# Fitting a helical minibinder to a bacterial four-helix bundle

How do you cover exposed aromatic rings without stranding the polar groups around them? That is the problem at this site on our target, a bacterial four-helix bundle protein. Greasy side chains sit among charges and loop backbone, and any polar group that loses its water needs another partner.

Here is the target: MNLEELEVYQLSMEFGENIWNIVAKWNYFEKDTVGKQLVKSADSIAANLSEGFGRYFYKENRQFCYYSRGSLFEARTWITKAHNRKLINENDFNKFIESLDYIGKKLNNYIKSIGKNQ

And here is the starting binder, with 71 residues: DERRERRRRELRRLLRKAAEGAQAKREELQRAHKATKSPAEKARLEAEMREAAKKALRTGQKLFKELRELS

Predicted structure:
């Protein structure tokens, strides 16, 4: 495990916590619809990464990174919907998008590295 | 200030040490996995690899959190 792996996981965990804190303030209907999908996809970014990090076979690790990247794009969609529905303000929307872009770049670089020096 | 910067340097040192330790542990478990033919032992080592990774992630999370709080 290298420093970049520790960092991308930490960033993904922080993103999930920030999403939780925003959704926790929503009313029941918003939580039960958009909130449920957003929290699930946001938390899945880190959850899928952690599932891959301990795998002996780097093909399994890579597959979990693909699942994580899929969850990242899903979370981006639900953040956009939440913003369009005025559940998050412009400042928070921009911060979430910037976080996902940064995580996505780090995740893509990590995926490229899996198996190349083995 | 000077105290904050000393702590930042210490935290970065601890992060590097944690990453190096986790890599060394992974390499140890990989060698053991390659050396055994027992399916049961391979499965046990794979489980141990997952637990070692989880431990490294928890250590990193604590250190990165403190590092950000100093910013």
């Amino acid at each position: 495990m290298n420093l970049e792996e520790l960092e991308v996981y930490q960033l993904s965990m922080e993103f999930g916590e920030n999403i939780w804190n925003i959704v926790a303030k929503w009313n029941y209907f918003e939580k039960d619809t958009v909130g449920k999908q957003l929290v699930k996809s946001a938390d899945s970014i880190a959850a899928n990464l952690s599932e891959g990090f301990g795998r002996y076979f780097y093909k399994e690790n890579r597959q979990f990174c693909y699942y994580s990247r899929g969850s990242l794009f899903e979370a981006r969609t639900w953040i956009t919907k939440a913003h369009n529905r005025k559940l998050i303000n412009e400042n928070d929307f921009n911060k979430f998008i910037e976080s996902l872009d940064y995580i996505g770049k780090k995740l893509n670089n990590y995926i490229k590295s899996i198996g190349k020096n083995q | 200030d000077e105290r904050r910067e000393r702590r930042r340097r210490e935290l970065r040192r601890l992060l590097r040490k944690a990453a190096e330790g986790a890599q060394a542990k992974r390499e140890e478990l990989q060698r053991a996995h390659k050396a055994t033919k027992s399916p049961a032992e391979k499965a046990r080592l794979e489980a141990e690899m997952r637990e070692a990774a989880k431990k490294a992630l928890r250590t990193g999370q604590k250190l990165f959190k403190e590092l950000r709080e100093l910013s």

All the structures and binding outcomes here are computed predictions rather than experimental measurements.

The binder begins with two helices against the target. The first reaches the target's N-terminus and the loop around its Y56, while the second runs from that loop past the target's F53 and Y9 to its E14. Substitutions always refer to the binder.

## R16Y, R50E and F64Y

Our first variant, R16Y with R50E and F64Y, ranks far worse than the start and yields no reliable complex. Binder R50 lies near target R55, so reversing its charge looks sensible. But F64Y adds a hydroxyl against target L6, E7 and Q10, and R16Y alters a marginal contact with target L3. We cannot separate these effects, and we keep the start.

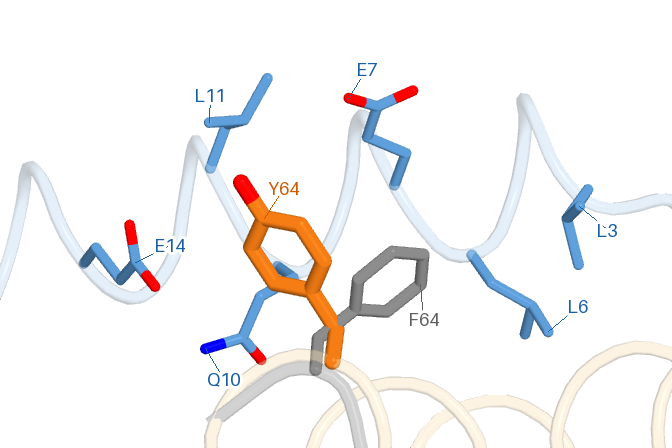
F64Y is overlaid on the earlier pose near target L6, E7 and Q10, with the old side chain gray, the new one orange and target residues blue. Throughout, dashed lines are the polar contacts of just the one model drawn; the description keeps to bonds found in a majority of the models.

## E46W and R68H

The pair E46W and R68H is strongly disfavored by the calculation, which finds no convincing placement. Binder E46 only grazes the target loop, where tryptophan may lack room. Histidine, short and mostly neutral, is unlikely to reproduce binder R68's salt bridge to target E14.

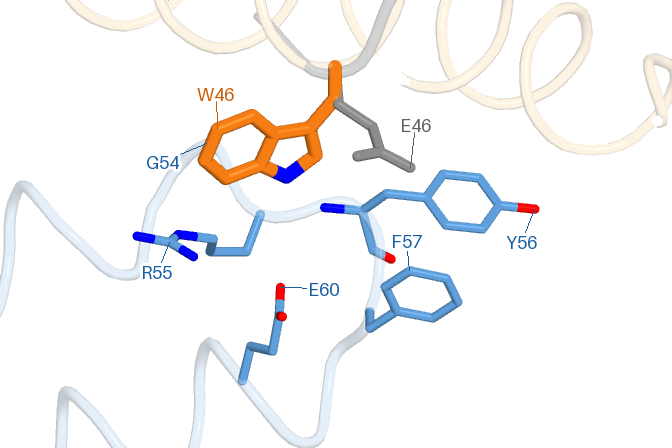
E46W is overlaid on the earlier pose beside target G54, R55, Y56 and F57.

## M49F and L57F

With M49F and L57F, the variant ranks worse. Binder F49 extends methionine's contact with target Y56 to G54 and R55. The ring at binder 57 still meets target Y9, S50 and F53 but loses M1, and binder A53 parts from target F53. Despite added loop contacts, the ring may fit less snugly than leucine.

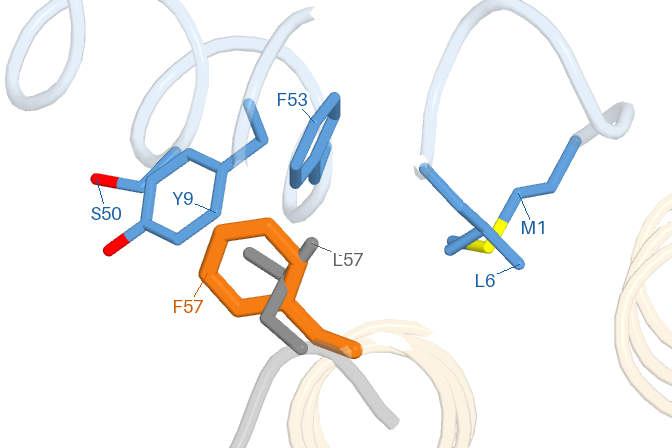
L57F is shown among target M1, Y9, S50 and F53.

## M49F and L57H

Pairing M49F with L57H is also inferior by the score. Binder F49 touches only target Y56 here. Histidine likewise loses target M1, and it brings polar nitrogens into a largely greasy spot, a plausible cost. The start remains our reference.

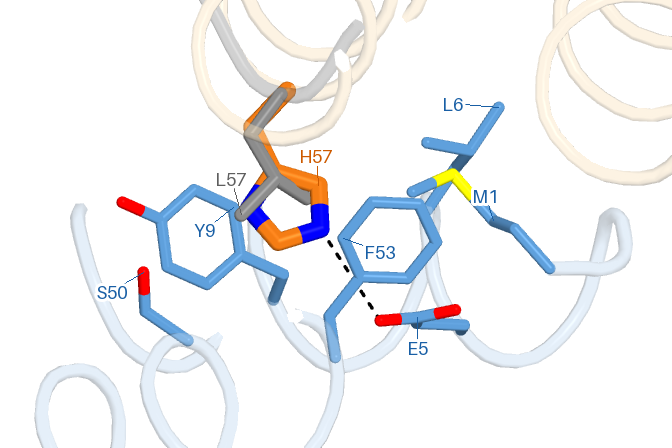
L57H is shown with target M1, Y9, S50 and F53.

## M49F, F64L and K65R

The combination M49F, F64L and K65R ranks better and becomes the best design so far. Binder F49 covers target G54, R55 and Y56, and binder R26 gains a salt bridge to target E5. Binder L64 keeps only target Q10, while binder 65 has no lasting contact before or after. Since M49F can belong to an improvement, suspicion for the previous two results shifts toward replacing binder L57.

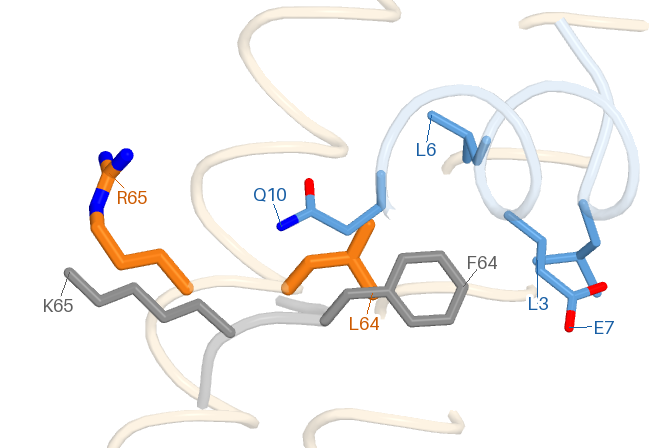
F64L and K65R are shown near target L6, E7 and Q10.

## E46L, L57T and L64A

Together, E46L, L57T and L64A rank far worse, with no dependable pose. Threonine shortens the side chain spanning target M1, Y9, S50 and F53, and alanine trims the one against target Q10. Leucine removes a charge beside target F57. Lost hydrophobic bulk on the second helix is a likely cause.

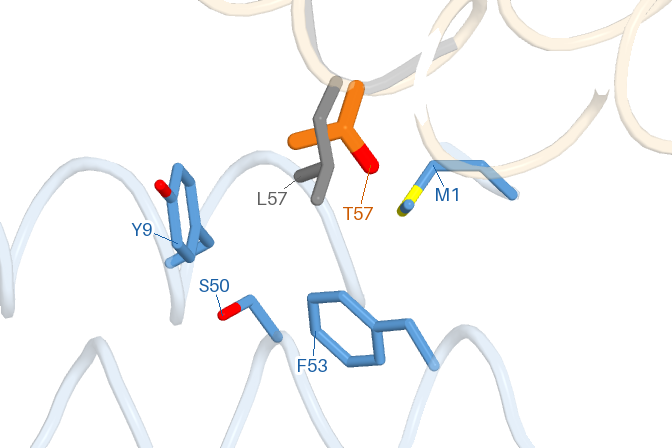
L57T is overlaid on the earlier pose near target M1, Y9, S50 and F53.

## R16Y, H33I and F49M

The variant carrying R16Y, H33I and F49M is far inferior by the score and has no credible docking. Isoleucine cannot make binder H33's hydrogen bond to target Y56, and methionine gives up the ring against the same loop. Both may loosen that contact, though R16Y, near target L3, could contribute.

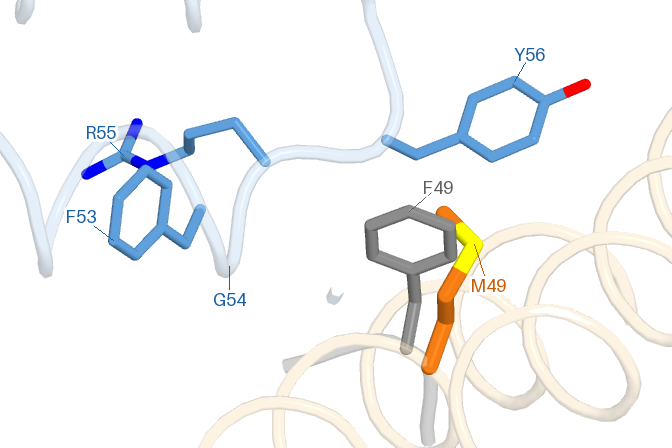
F49M is overlaid on the earlier pose beside target G54, R55 and Y56.

## E41T and A56Y

E41T with A56Y ranks far worse, and its placement is uncertain. Binder E41 has no regular target partner, while binder A56 rests against target M1, where tyrosine adds considerable bulk. The contacts cannot tell us which substitution is responsible.

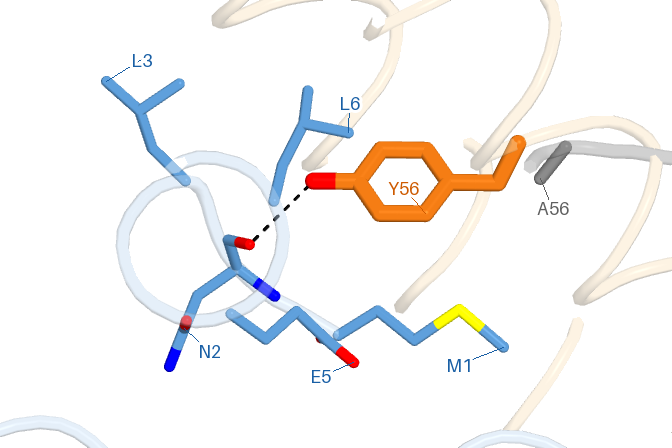
A56Y is shown near target M1, E5 and L6.

## H33Y and L57A

The calculation strongly disfavors H33Y with L57A, returning no trustworthy complex. Tyrosine changes the size and geometry of the hydrogen-bonding partner for target Y56. Alanine probably leaves a gap over target Y9 and F53, and every other variant replacing binder L57 has also ranked worse.

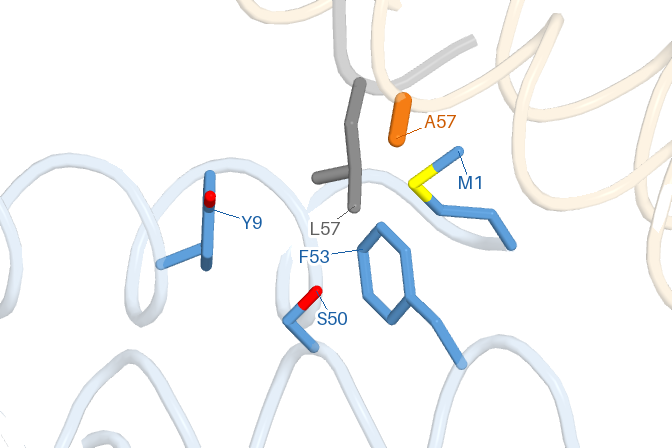
L57A is shown with target M1, Y9, S50 and F53.

## A22I and A56Y

A22I with A56Y is superior by the score, and we carry both forward. Binder Y56 trades alanine's contact with target M1 for packing against target E5 and L6, plus a hydrogen bond to E5. Binder I22 has no persistent contact, where alanine brushed target M1. Binder Q23 gains a hydrogen bond to target Y58, while binder R26 loses its salt bridge and meets target Y56.

Notice that this same tyrosine fared badly alongside E41T. The outcome apparently depends on the substitution that accompanies it.

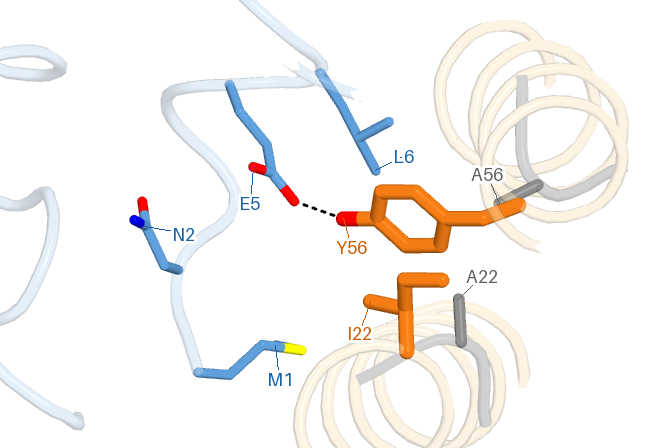
A56Y and A22I are shown near target M1, N2, E5 and L6.

## A53E and G60D

Introducing A53E and G60D ranks far worse and leaves the pose unresolved. Binder A53 skims target F53 and G54, and binder G60 skims target L6. Carboxylates here probably crowd the interface and shed water without finding a compensating charge.

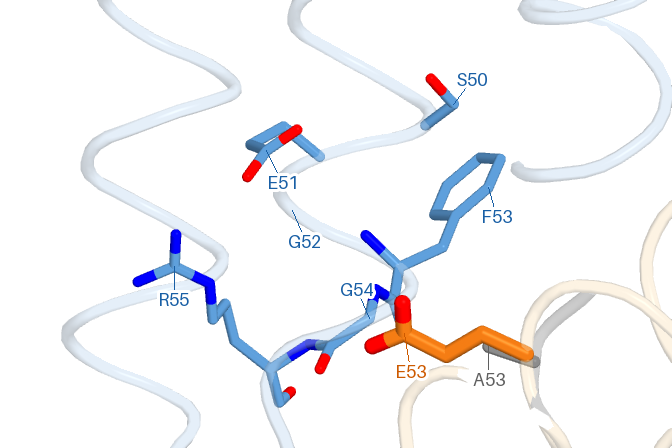
A53E is overlaid on the earlier pose near target S50, F53 and G54.

## R16W, K42Y and L64M

R16W, K42Y and L64M are heavily disfavored by the calculation, again without a reliable complex. Large rings replace flexible cations beside target M1 and Y56. Methionine replaces a branched leucine that now touches target L6, E7 and Q10. Any of these could disturb the fit.

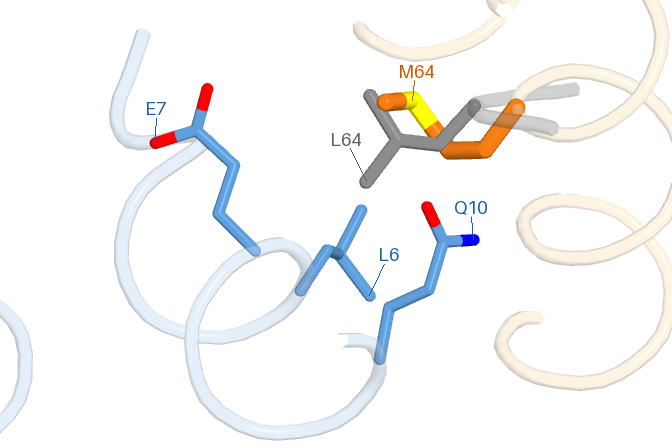
L64M is overlaid on the earlier pose beside target L6, E7 and Q10.

## R16E and Q30H

With R16E and Q30H, the design ranks far worse, although it still docks. Binder 16 keeps touching target M1 despite its reversed charge. Binder H30 stays against target Y56 and F57 but loses glutamine's hydrogen bond to the Y56 backbone, and binder L45 loses that tyrosine too. Packing alone may not replace a well-aimed amide.

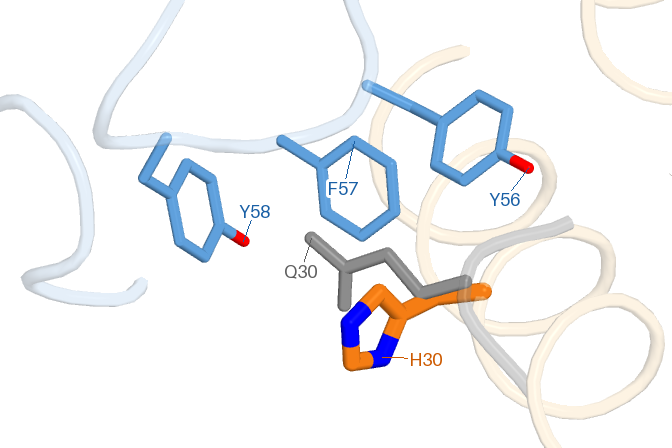
Q30H is shown beside target Y56, F57 and Y58.

## Q23T and Q30E

Q23T with Q30E is far inferior by the score. The shorter threonine loses the hydrogen bond to target Y58, though binder E27 picks one up. Binder E30 retains only target F57, losing both packing and the backbone bond at target Y56. Glutamate has glutamine's shape but cannot donate a hydrogen bond, which may explain that loss.

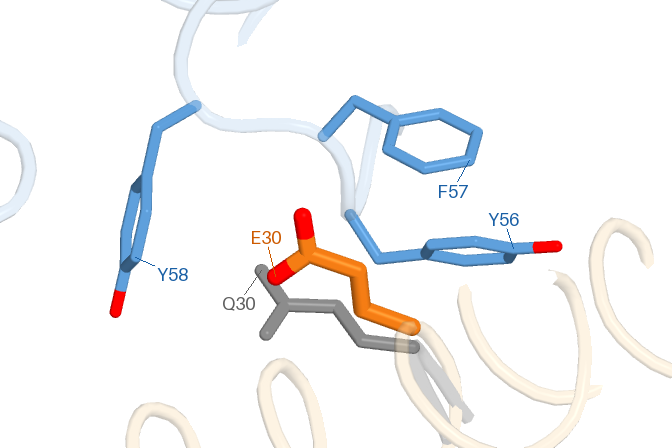
Q30E is shown beside target Y56, F57 and Y58.

## E10Y and E28R

The calculation favors E10Y with E28R, making this the best design so far. Neither position holds a target contact before or after, so direct contacts do not explain the gain. Elsewhere, binder I22 and Y56 now meet target F53, binder Q30 reaches target Y58, and binder R50 is no longer near target R55. A shift in the helices or the more positive net charge might be responsible.

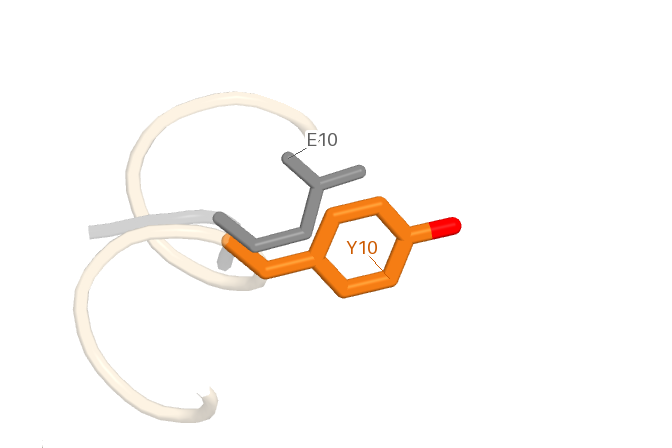
E10Y is shown with no target residue close enough to draw.

## R26Q and F49G

R26Q with F49G ranks far worse, and no convincing complex emerges. Binder R26 lays its long side chain against target F53, Y56 and Y58, and glutamine offers less reach and no cation for those rings. Glycine removes the cover over target G54, R55 and Y56 and may also destabilize the helix.

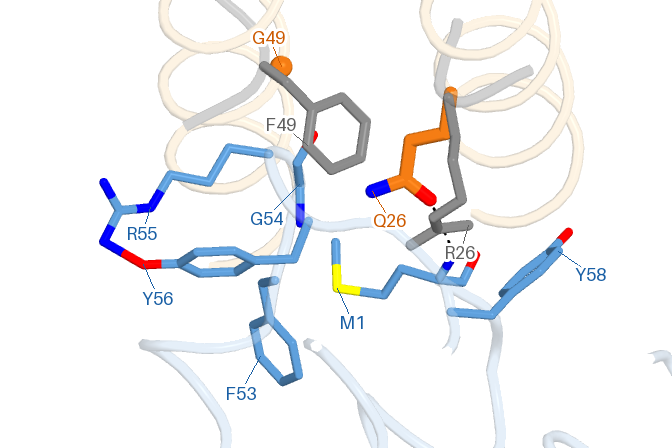
R26Q and F49G are shown near target F53, G54, R55, Y56 and Y58.

## F49Y and R65K

The conservative pair F49Y and R65K is strongly disfavored by the calculation. Tyrosine keeps phenylalanine's loop partners, and lysine brushes target Q10 as arginine does. Yet binder I22 and A53 lose target F53, and binder Q30 loses target Y58. The added hydroxyl may nudge the helices out of position, although it is never tested alone. We keep neither substitution.

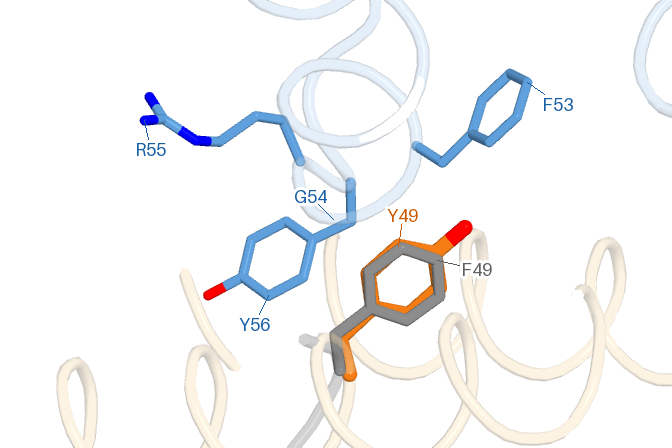
F49Y is shown beside target F53, G54, R55 and Y56.

## What this target wants

The overall best design carries E10Y, A22I, E28R, M49F, A56Y, F64L and K65R. It ranks far better than the start, and its interface is predicted with confidence.

Its sequence is: DERRERRRRYLRRLLRKAAEGIQAKRERLQRAHKATKSPAEKARLEAEFREAAKKYLRTGQKLLRELRELS

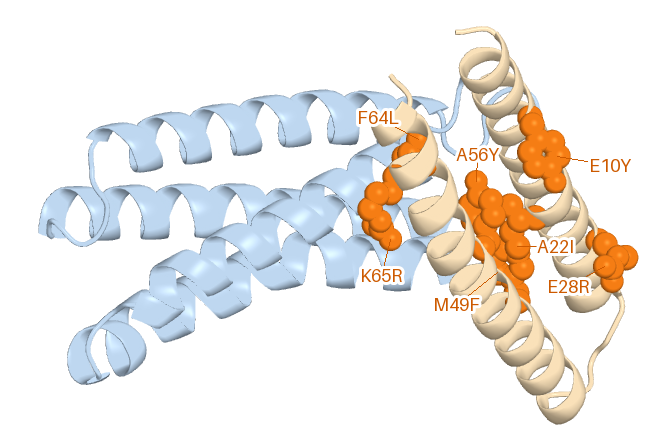
The final complex shows the target in pale blue, the binder in pale orange and the side chains changed from the start as orange spheres.

The predictions favor a hydrophobic center with precisely placed polar partners around it, though grouped substitutions leave individual contributions uncertain. Around target F53, they favor binder L57, a small A53, I22 and the long R26. Along the target loop, they favor binder F49 for cover, Q30 and H33 for hydrogen bonds to target Y56, and Q23 for one to target Y58.

On the target's helical face, the favored design uses binder Y56 to bond with target E5, and binder L64 to cover target L6 and Q10. Binder Q61 hydrogen-bonds to target Q10 and the L6 backbone, and binder R68 pairs with target E14.

The predictions disfavor variants that put rings or smaller residues at binder 57, acids at binder 53 and 60, or glycine or tyrosine at binder 49. They also argue against giving up the glutamines facing the loop, even for side chains of nearly the same shape.